# Tuning a nanobody against a bacterial acylphosphatase

The surface this nanobody covers on a bacterial acylphosphatase consists of a helix and a neighbouring beta strand, both dotted with acidic side chains. All structures and outcomes here are computed, and no affinity has been measured.

Target: MKIRRHYYFSGMVQGVGFRWRAEQIAKMLGIAGWVRNMSDGRVEMEAQAEASVLENMVNLLERQSFIQIDGIECAEIPLETQSHYFYVRH

Starting nanobody: QVQLVESGGGSAQPGGSLRLSCAVSGSDVGIFRVGWFRQAPGKQRELVARINSGLEEPNYADSVKGRFTISRDNGWNTVYLQSNSLKPEDSAVYYCNVFVSSGSAKRFRMYWGQGTQVTVSS

Structure prediction before any mutation:
């Protein structure tokens, strides 16, 4: 059963390839959603897939050597039935 | 409010063992993920071991596979890291890291302990 989550990531998350890596992981795992840099230095993401797949995505992001995630806040949000791609948002 | 208390650090000789503990307390929280990170002076913090709720196998850094074991008690109140066959390269501050839910498991937040020092003589 798919769920949708909204994330804030803090730490060394901008200028380190986070958005590119998130897009590659999402393509590999079949995750729909989007990712963007925020003006306050955080990264914001929405992702939609099975819960275990979303957990795997976060684990993979945390294993990237140039990315340092110091904090994660996330919440479940309503599904988007027309969400089929993962893309970088501005 | 979530509180984490690490213990079990200290000094060891090469080949020795230490058991690290992290006591997690707080009212009405569900623990989603628990893990251990470490940071040596002048180095980036790195993942050592992690358990996700619902996943069958723990995740380990390559540098500790076969030597370190992460576990937890039945109530998810204490997380352990059994650190065997210690090497000088394992010297670092070890941090407990938890990802907890509140309310009907719809919101999650990450918390860090204050760290416990592990020193393996060279």
């Amino acid at each position: 059963m798919k769920i949708r989550r909204h994330y804030y990531f803090s730490g060394m998350v901008q200028g380190v390839g986070f958005r590119w890596r998130a897009e590659q992981i999402a393509k590999m795992l079949g995750i729909a959603g989007w990712v963007r840099n925020m003006s306050d230095g955080r990264v914001e993401m929405e992702a939609q897939a099975e819960a275990s797949v979303l957990e795997n995505m976060v684990n993979l992001l945390e294993r990237q050597s140039f990315i340092q995630i110091d904090g994660i806040e996330c919440a479940e949000i309503p599904l988007e039935t027309q969400s089929h791609y993962f893309y970088v948002r501005h | 409010q979530v509180q984490l208390v690490e213990s079990g650090g200290g000094s060891a000789q090469p080949g020795g063992s230490l058991r690290l503990s992290c006591a997690v307390s707080g009212s009405d929280v569900g623990i989603f993920r628990v893990g251990w990170f470490r940071q040596a002076p002048g180095k980036q913090r790195e993942l050592v071991a992690r358990i996700n709720s619902g996943l069958e196998e723990p995740n380990y850094a390559d540098s500790v596979k076969g030597r370190f074991t992460i576990s937890r008690d039945n109530g998810w109140n204490t997380v352990y890291l059994q650190s065997n066959s210690l090497k000088p390269e394992d010297s670092a501050v070890y941090y407990c890291n938890v990802f907890v839910s509140s309310g009907s498991a719809k919101r999650f937040r990450m918390y860090w302990g204050q760290g416990t020092q592990v020193t393996v003589s060279s």

Numbering runs sequentially along each chain, without an antibody scheme. At the start, the nanobody's CDR3 loop pairs backbone to backbone with the target strand, while CDR1 and CDR2 face the helix. Substitutions are always in the nanobody, and each mutant is built on and compared with the baseline, the best design so far.

1. What does Phe32Leu + Arg33Gly + Phe108Gln do? In CDR1, Phe32 rests against target Glu55 and Arg33 forms a salt bridge with target Glu62; in CDR3, Phe108 lies on target Cys74 and shares a backbone hydrogen bond with it. The mutant ranks far lower, with no reliable binding position. Glycine cannot pair with an acid, which may be part of the cost.

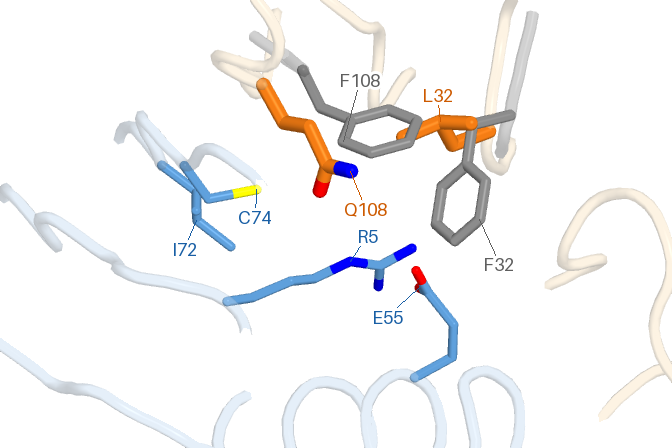
Phe108Gln and Phe32Leu near target Arg5, Glu55, Ile72 and Cys74, with old side chains gray, new ones orange and target residues blue. Each close-up shows one of several predicted models, with close polar atoms joined by dashes; a bond that most other predictions lack is treated as absent in the text.

2. How does Phe32Trp + Lys106Met + Arg107Phe fare? Phe32 contacts target Glu55. In CDR3, Lys106 lies against target Glu76, bonding to its backbone, and Arg107 grazes target Cys74 and Ala75. Predicted binding is much weaker, and the placement becomes uncertain. Removing positive charge beside an acidic strand is a plausible cause.

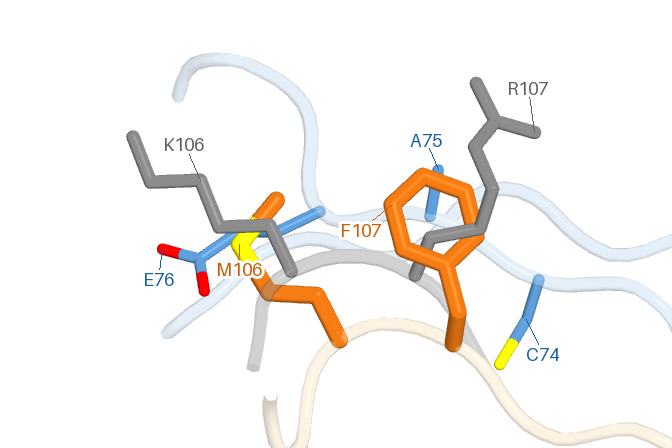
Lys106Met and Arg107Phe beside target Cys74, Ala75 and Glu76.

3. What happens with Phe99Val + Phe108Val + Met110Tyr, all in CDR3? Phe99 touches target Ile72, Phe108 covers Cys74, and Met110 sits over Gly71 and Ile72, with a backbone bond to the latter. This is predicted to destabilize the complex severely. No trustworthy arrangement emerges, perhaps because so much of the packing along the strand is reshaped at once.

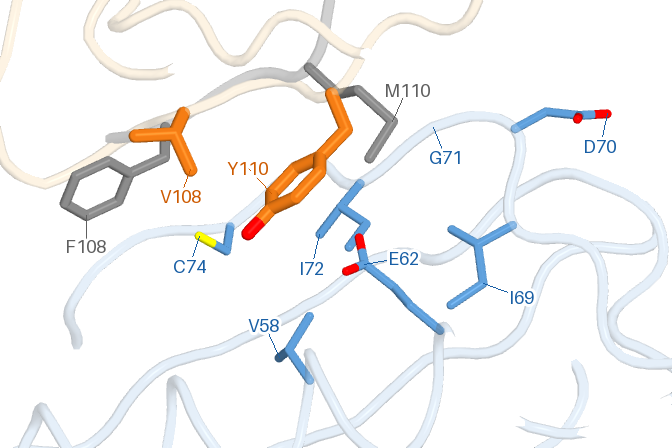
Met110Tyr and Phe108Val near target Gly71, Ile72 and Cys74.

4. What about Pro58Leu + Phe108Gln + Arg109Lys? Pro58, in CDR2, has no lasting target contact, Phe108 lies on target Cys74, and Arg109 pairs with target Glu73. The mutant ranks higher and becomes the baseline, carrying all three substitutions forward. Gln108 preserves the packing and backbone bond, so a ring seems unnecessary there. Lys109 keeps the salt bridge and also nestles against Glu73, while Leu58 makes no steady contact. The credit cannot be divided.

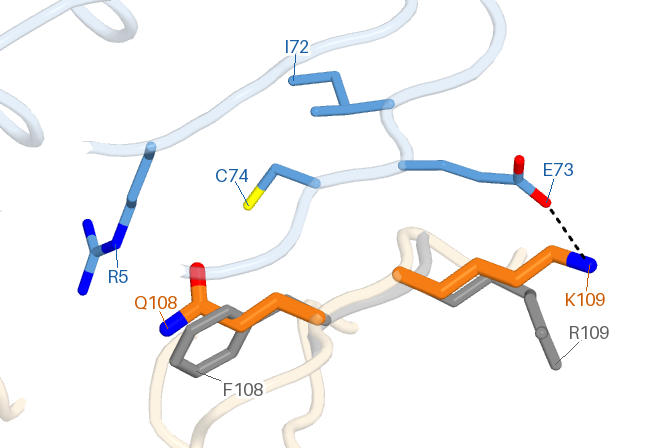
Phe108Gln and Arg109Lys with target Arg5, Ile72, Glu73 and Cys74.

5. How does the new baseline respond to Phe99Arg + Ser101Ile + Met110Thr? Phe99 contacts target Ile72, Ser101 in CDR3 has no regular partner, and Met110 covers target Gly71 and Ile72. The modelled interaction gets weaker. Arg99 gains a salt bridge to target Glu55 and still touches Ile72; Ile101 remains unengaged. Thr110 adds a hydrogen bond to the Ile72 backbone but stops packing against that residue, a loss that may outweigh the new bonds.

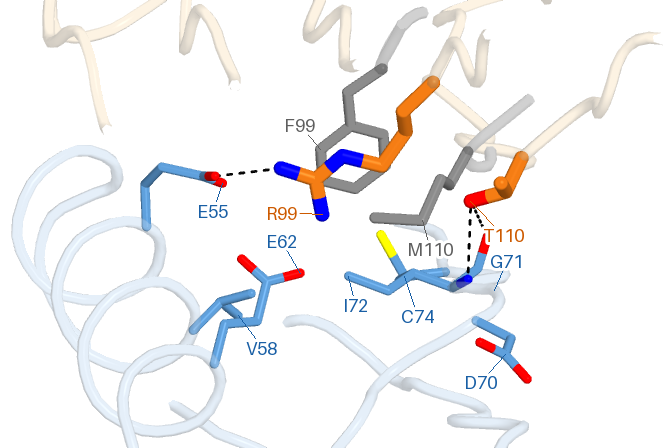
Met110Thr and Phe99Arg near target Glu55, Gly71 and Ile72.

6. What follows from Phe32Thr + Arg33Glu + Arg50Glu? Phe32 only brushes target Glu55 in this baseline, while Arg33 and CDR2's Arg50 both form salt bridges with target Glu62. The change is expected to reduce affinity sharply, and the nanobody finds no convincing position. The new glutamates would face an acidic helix, making repulsion a likely explanation.

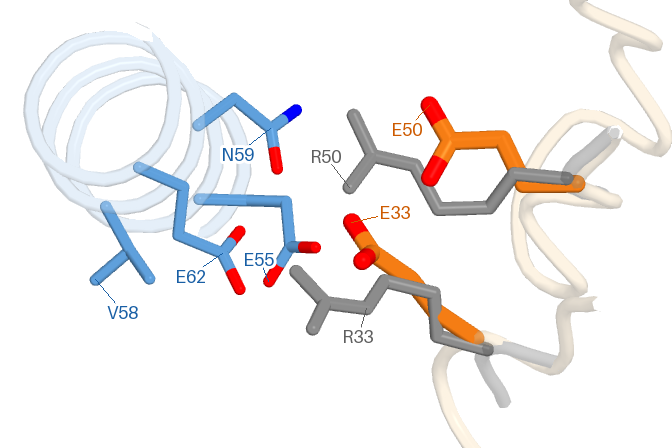
Arg33Glu and Arg50Glu, laid onto the baseline's pose, near target Glu55, Asn59 and Glu62.

7. Where does Arg33Asn + Leu55Asn + Gln108Leu lead? Arg33 pairs with target Glu62, CDR2's Leu55 leans on target Ser52, Glu55 and Asn56, and Gln108 lies on target Cys74. The mutant ranks well below the baseline, without a dependable pose. The short, neutral asparagines probably replace neither the charge of Arg33 nor the packing of Leu55.

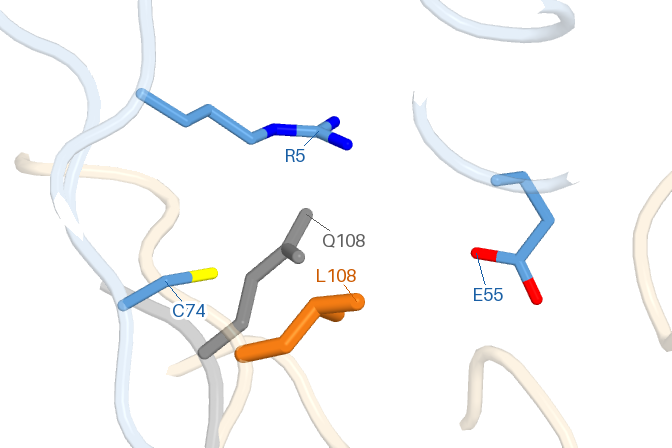
Gln108Leu, overlaid on the baseline's pose, near target Arg5, Glu55 and Cys74.

8. What is the effect of Phe99Ile + Arg107Lys + Lys109Pro? Phe99 meets target Ile72, Arg107 skims Cys74 and Ala75, and Lys109 forms a salt bridge with Glu73. Predicted binding becomes far weaker, leaving the docking unresolved. Proline is a reasonable suspect, since it removes the charge and tends to distort a paired strand.

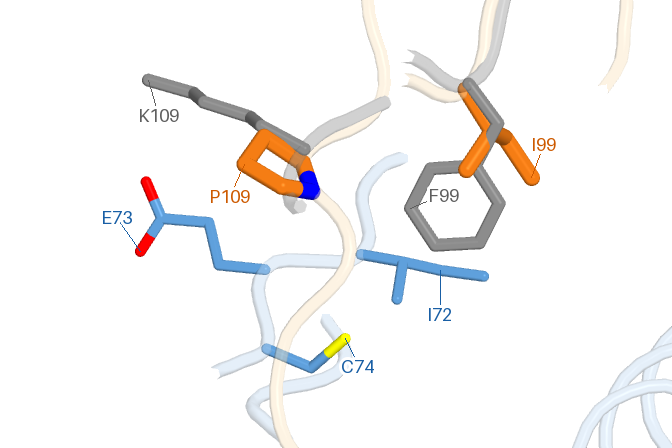
Phe99Ile and Lys109Pro, placed on the baseline's pose, beside target Ile72, Glu73 and Cys74.

9. How about Arg33Lys + Arg107Ile + Gln108Asp? Arg33 reaches target Glu62, Arg107 lightly touches Cys74 and Ala75, and Gln108 pairs with the Cys74 backbone. The complex is predicted to be strongly destabilized, and its geometry is uncertain. Lysine keeps the charge at 33, but CDR3 loses a base and gains an acid, probably a poor match for this strand.

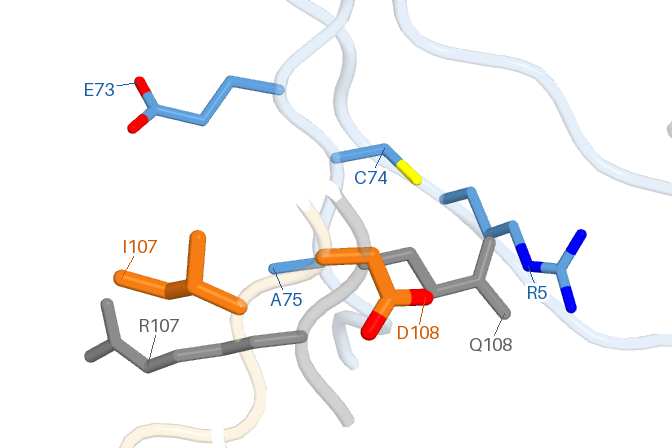
Gln108Asp and Arg107Ile near target Arg5, Glu73, Cys74 and Ala75.

10. What comes of Arg33Ile + Asn52Gly + Gln108Leu? Arg33 bridges to target Glu62, CDR2's Asn52 grazes target Glu55, and Gln108 sits on target Cys74. The mutant ranks far lower, with no credible placement. Isoleucine cannot form the salt bridge, though Leu108 may also contribute, having appeared in mutant 7 too.

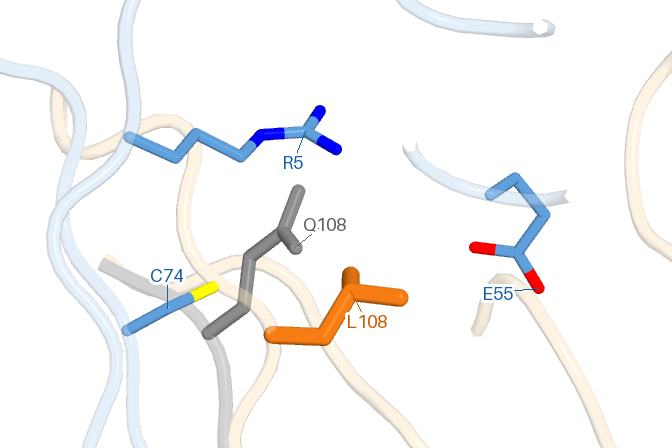
Gln108Leu, superimposed on the baseline's pose, with target Arg5, Glu55 and Cys74.

11. How does Arg33Ser + Phe99Tyr + Lys106Tyr compare? Arg33 pairs with target Glu62, Phe99 rests on target Ile72, and Lys106 makes a backbone bond with target Glu76. Expected affinity drops steeply, and no pose can be trusted. Giving up positive charge at both the helix and the strand may be responsible.

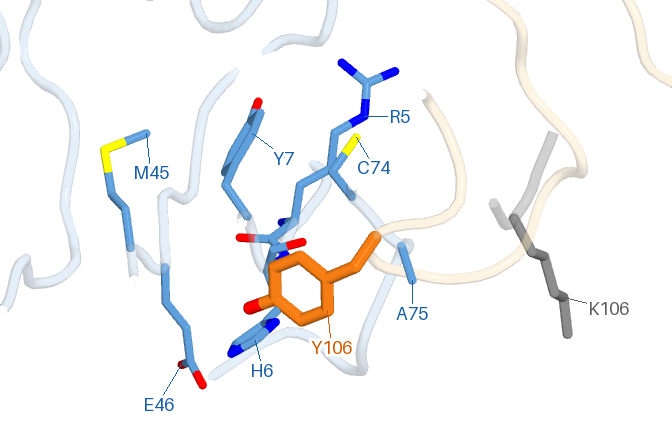
Lys106Tyr, laid onto the baseline's pose, near target Arg5, Tyr7, Cys74 and Ala75.

12. What does Glu57Val + Phe99Arg + Ser101Ile bring? Phe99 contacts target Ile72, while CDR2's Glu57 and CDR3's Ser101 have no steady partners. The modelled interaction gets stronger, and all three substitutions enter the baseline. Arg99 trades the Ile72 contact for a salt bridge with target Glu55. Val57 and Ile101 make no lasting contacts, although shedding an acid may suit this negative surface. Mutant 5 shares Arg99 and Ile101, so keeping Met110, adding Val57, or both likely explains the difference.

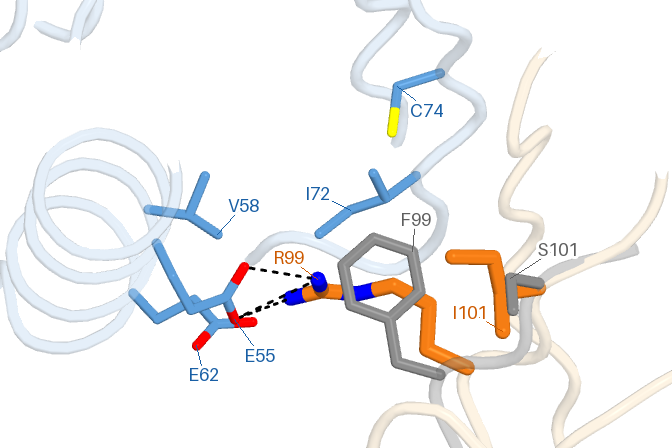
Phe99Arg and Ser101Ile near target Glu55, Val58, Glu62 and Ile72.

13. What changes with Val29Phe + Ser104Gly + Arg107Thr? Val29 in CDR1 and Ser104 in CDR3 lack stable target contacts, and Arg107 now lies against target Ala75. Predicted binding is much weaker. Thr107 still touches Ala75, Phe29 and Gly104 stay unengaged, and the backbone bond to target Glu76 shifts from Ala105 to Lys106. These contacts hardly explain the drop; lost charge or a looser loop might.

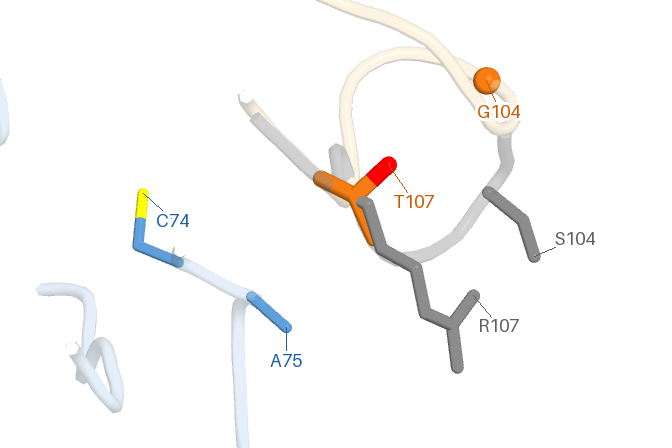
Arg107Thr and Ser104Gly beside target Cys74 and Ala75.

14. And Phe32Leu + Ala105Gly + Met110Thr? Phe32 rests on target Glu55, CDR3's Ala105 bonds to the target's Glu76 backbone, and Met110 covers Gly71 and Ile72. The mutant ranks lower. Leu32 and Gly105 lose their contacts, and Thr110 again swaps packing on Ile72 for a hydrogen bond. Framework residues Arg45, Leu47 and Asn97 gain bonds to target Gln68 or Asp70, while Arg33 and Trp112 lose theirs to target Asn59 and Asp70. The rearrangement apparently fails to repay the losses.

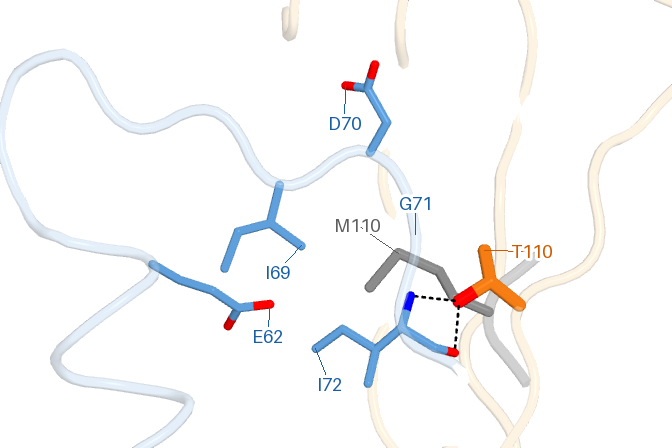
Met110Thr near target Ile69, Asp70, Gly71 and Ile72.

15. What results from Arg33Gly + Val34Ala + Ser104Gly? In this baseline Arg33 hydrogen-bonds to target Asn59, while neighbouring Val34 and CDR3's Ser104 have no consistent target contact. The substitutions are expected to reduce affinity greatly. None of the new residues engages the target, and the Glu76 backbone bond again moves from Ala105 to Lys106. Losing Arg33's bond and charge is a likely factor, though Gly104 also features in mutant 13.

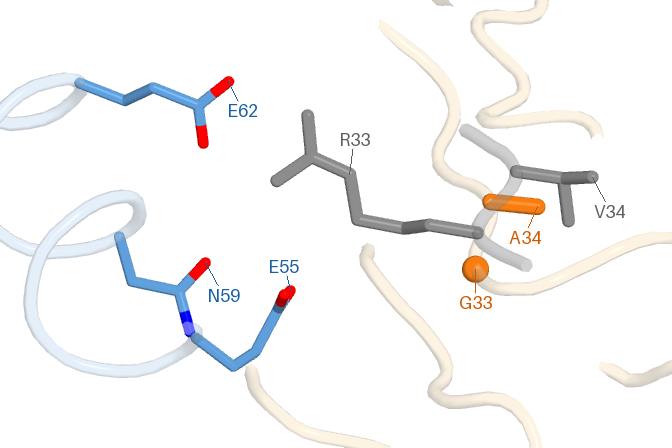
Arg33Gly and Val34Ala near target Glu55, Asn59 and Glu62.

16. How does Phe32Tyr + Arg33His + Arg107Leu do? Phe32 touches target Glu55, Arg33 bonds to target Asn59, and Arg107 lies on target Ala75. The modelled interaction gets far weaker. Tyr32 keeps its packing and adds hydrogen bonds to target Arg5 and Glu55, but His33 leaves Asn59 for Glu55, and Leu107 only skims Cys74 and Ala75. Losing the arginines plausibly costs more than the tyrosine gains.

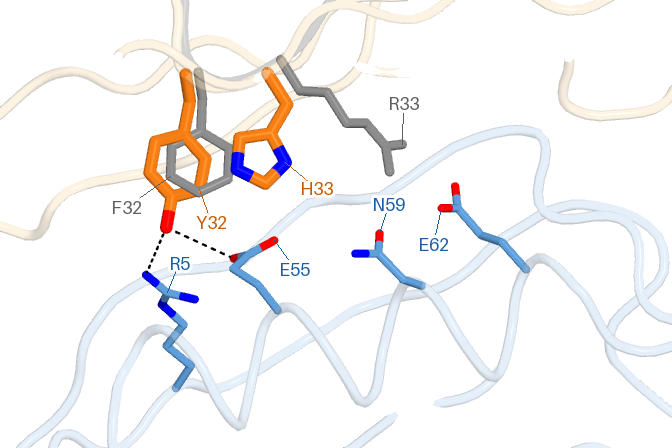
Phe32Tyr and Arg33His with target Arg5, Glu55, Asn59 and Glu62.

The best design overall is mutant 12, carrying Glu57Val + Pro58Leu + Phe99Arg + Ser101Ile + Phe108Gln + Arg109Lys. It ranks far higher than the starting nanobody, though its interface is predicted with only moderate confidence.

Final nanobody: QVQLVESGGGSAQPGGSLRLSCAVSGSDVGIFRVGWFRQAPGKQRELVARINSGLEVLNYADSVKGRFTISRDNGWNTVYLQSNSLKPEDSAVYYCNVRVISGSAKRQKMYWGQGTQVTVSS

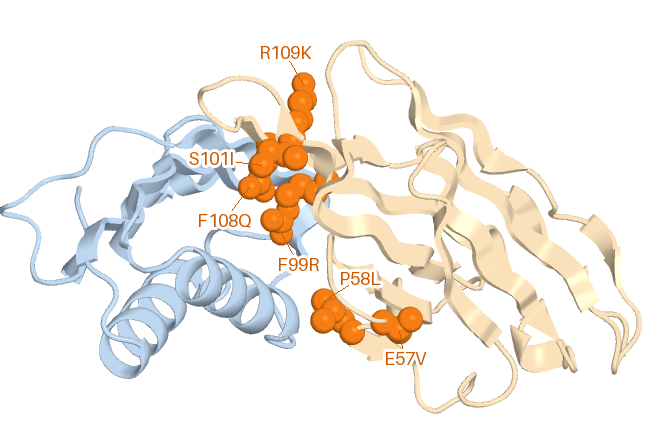
The whole final complex, with the target pale blue, the nanobody pale orange and side chains that differ from the start as orange spheres.

For this target, the predictions favor a positively charged binder that pairs with the strand. Nanobody Ala105, Gln108 and Met110 make backbone bonds to target Glu76, Cys74 and Ile72, and the long, nonpolar Met110 also covers Gly71 and Ile72. Lys106 and Lys109 meet target Glu76 and Glu73, while framework Arg45 and Trp112 hold target Asp70. On the helix, Arg50 pairs with target Glu62, Arg99 with Glu55 and Arg33 with Asn59, and the ring of Phe32 rests on Glu55.

Every mutant replacing Arg33 or Arg107 ranks far lower, even with lysine, so both arginines look worth keeping, although no substitution is tested alone. The predictions also argue against adding acids at the interface, putting proline in the paired strand or glycine at the CDR3 tip, and trading the packing of Met110 for an extra hydrogen bond.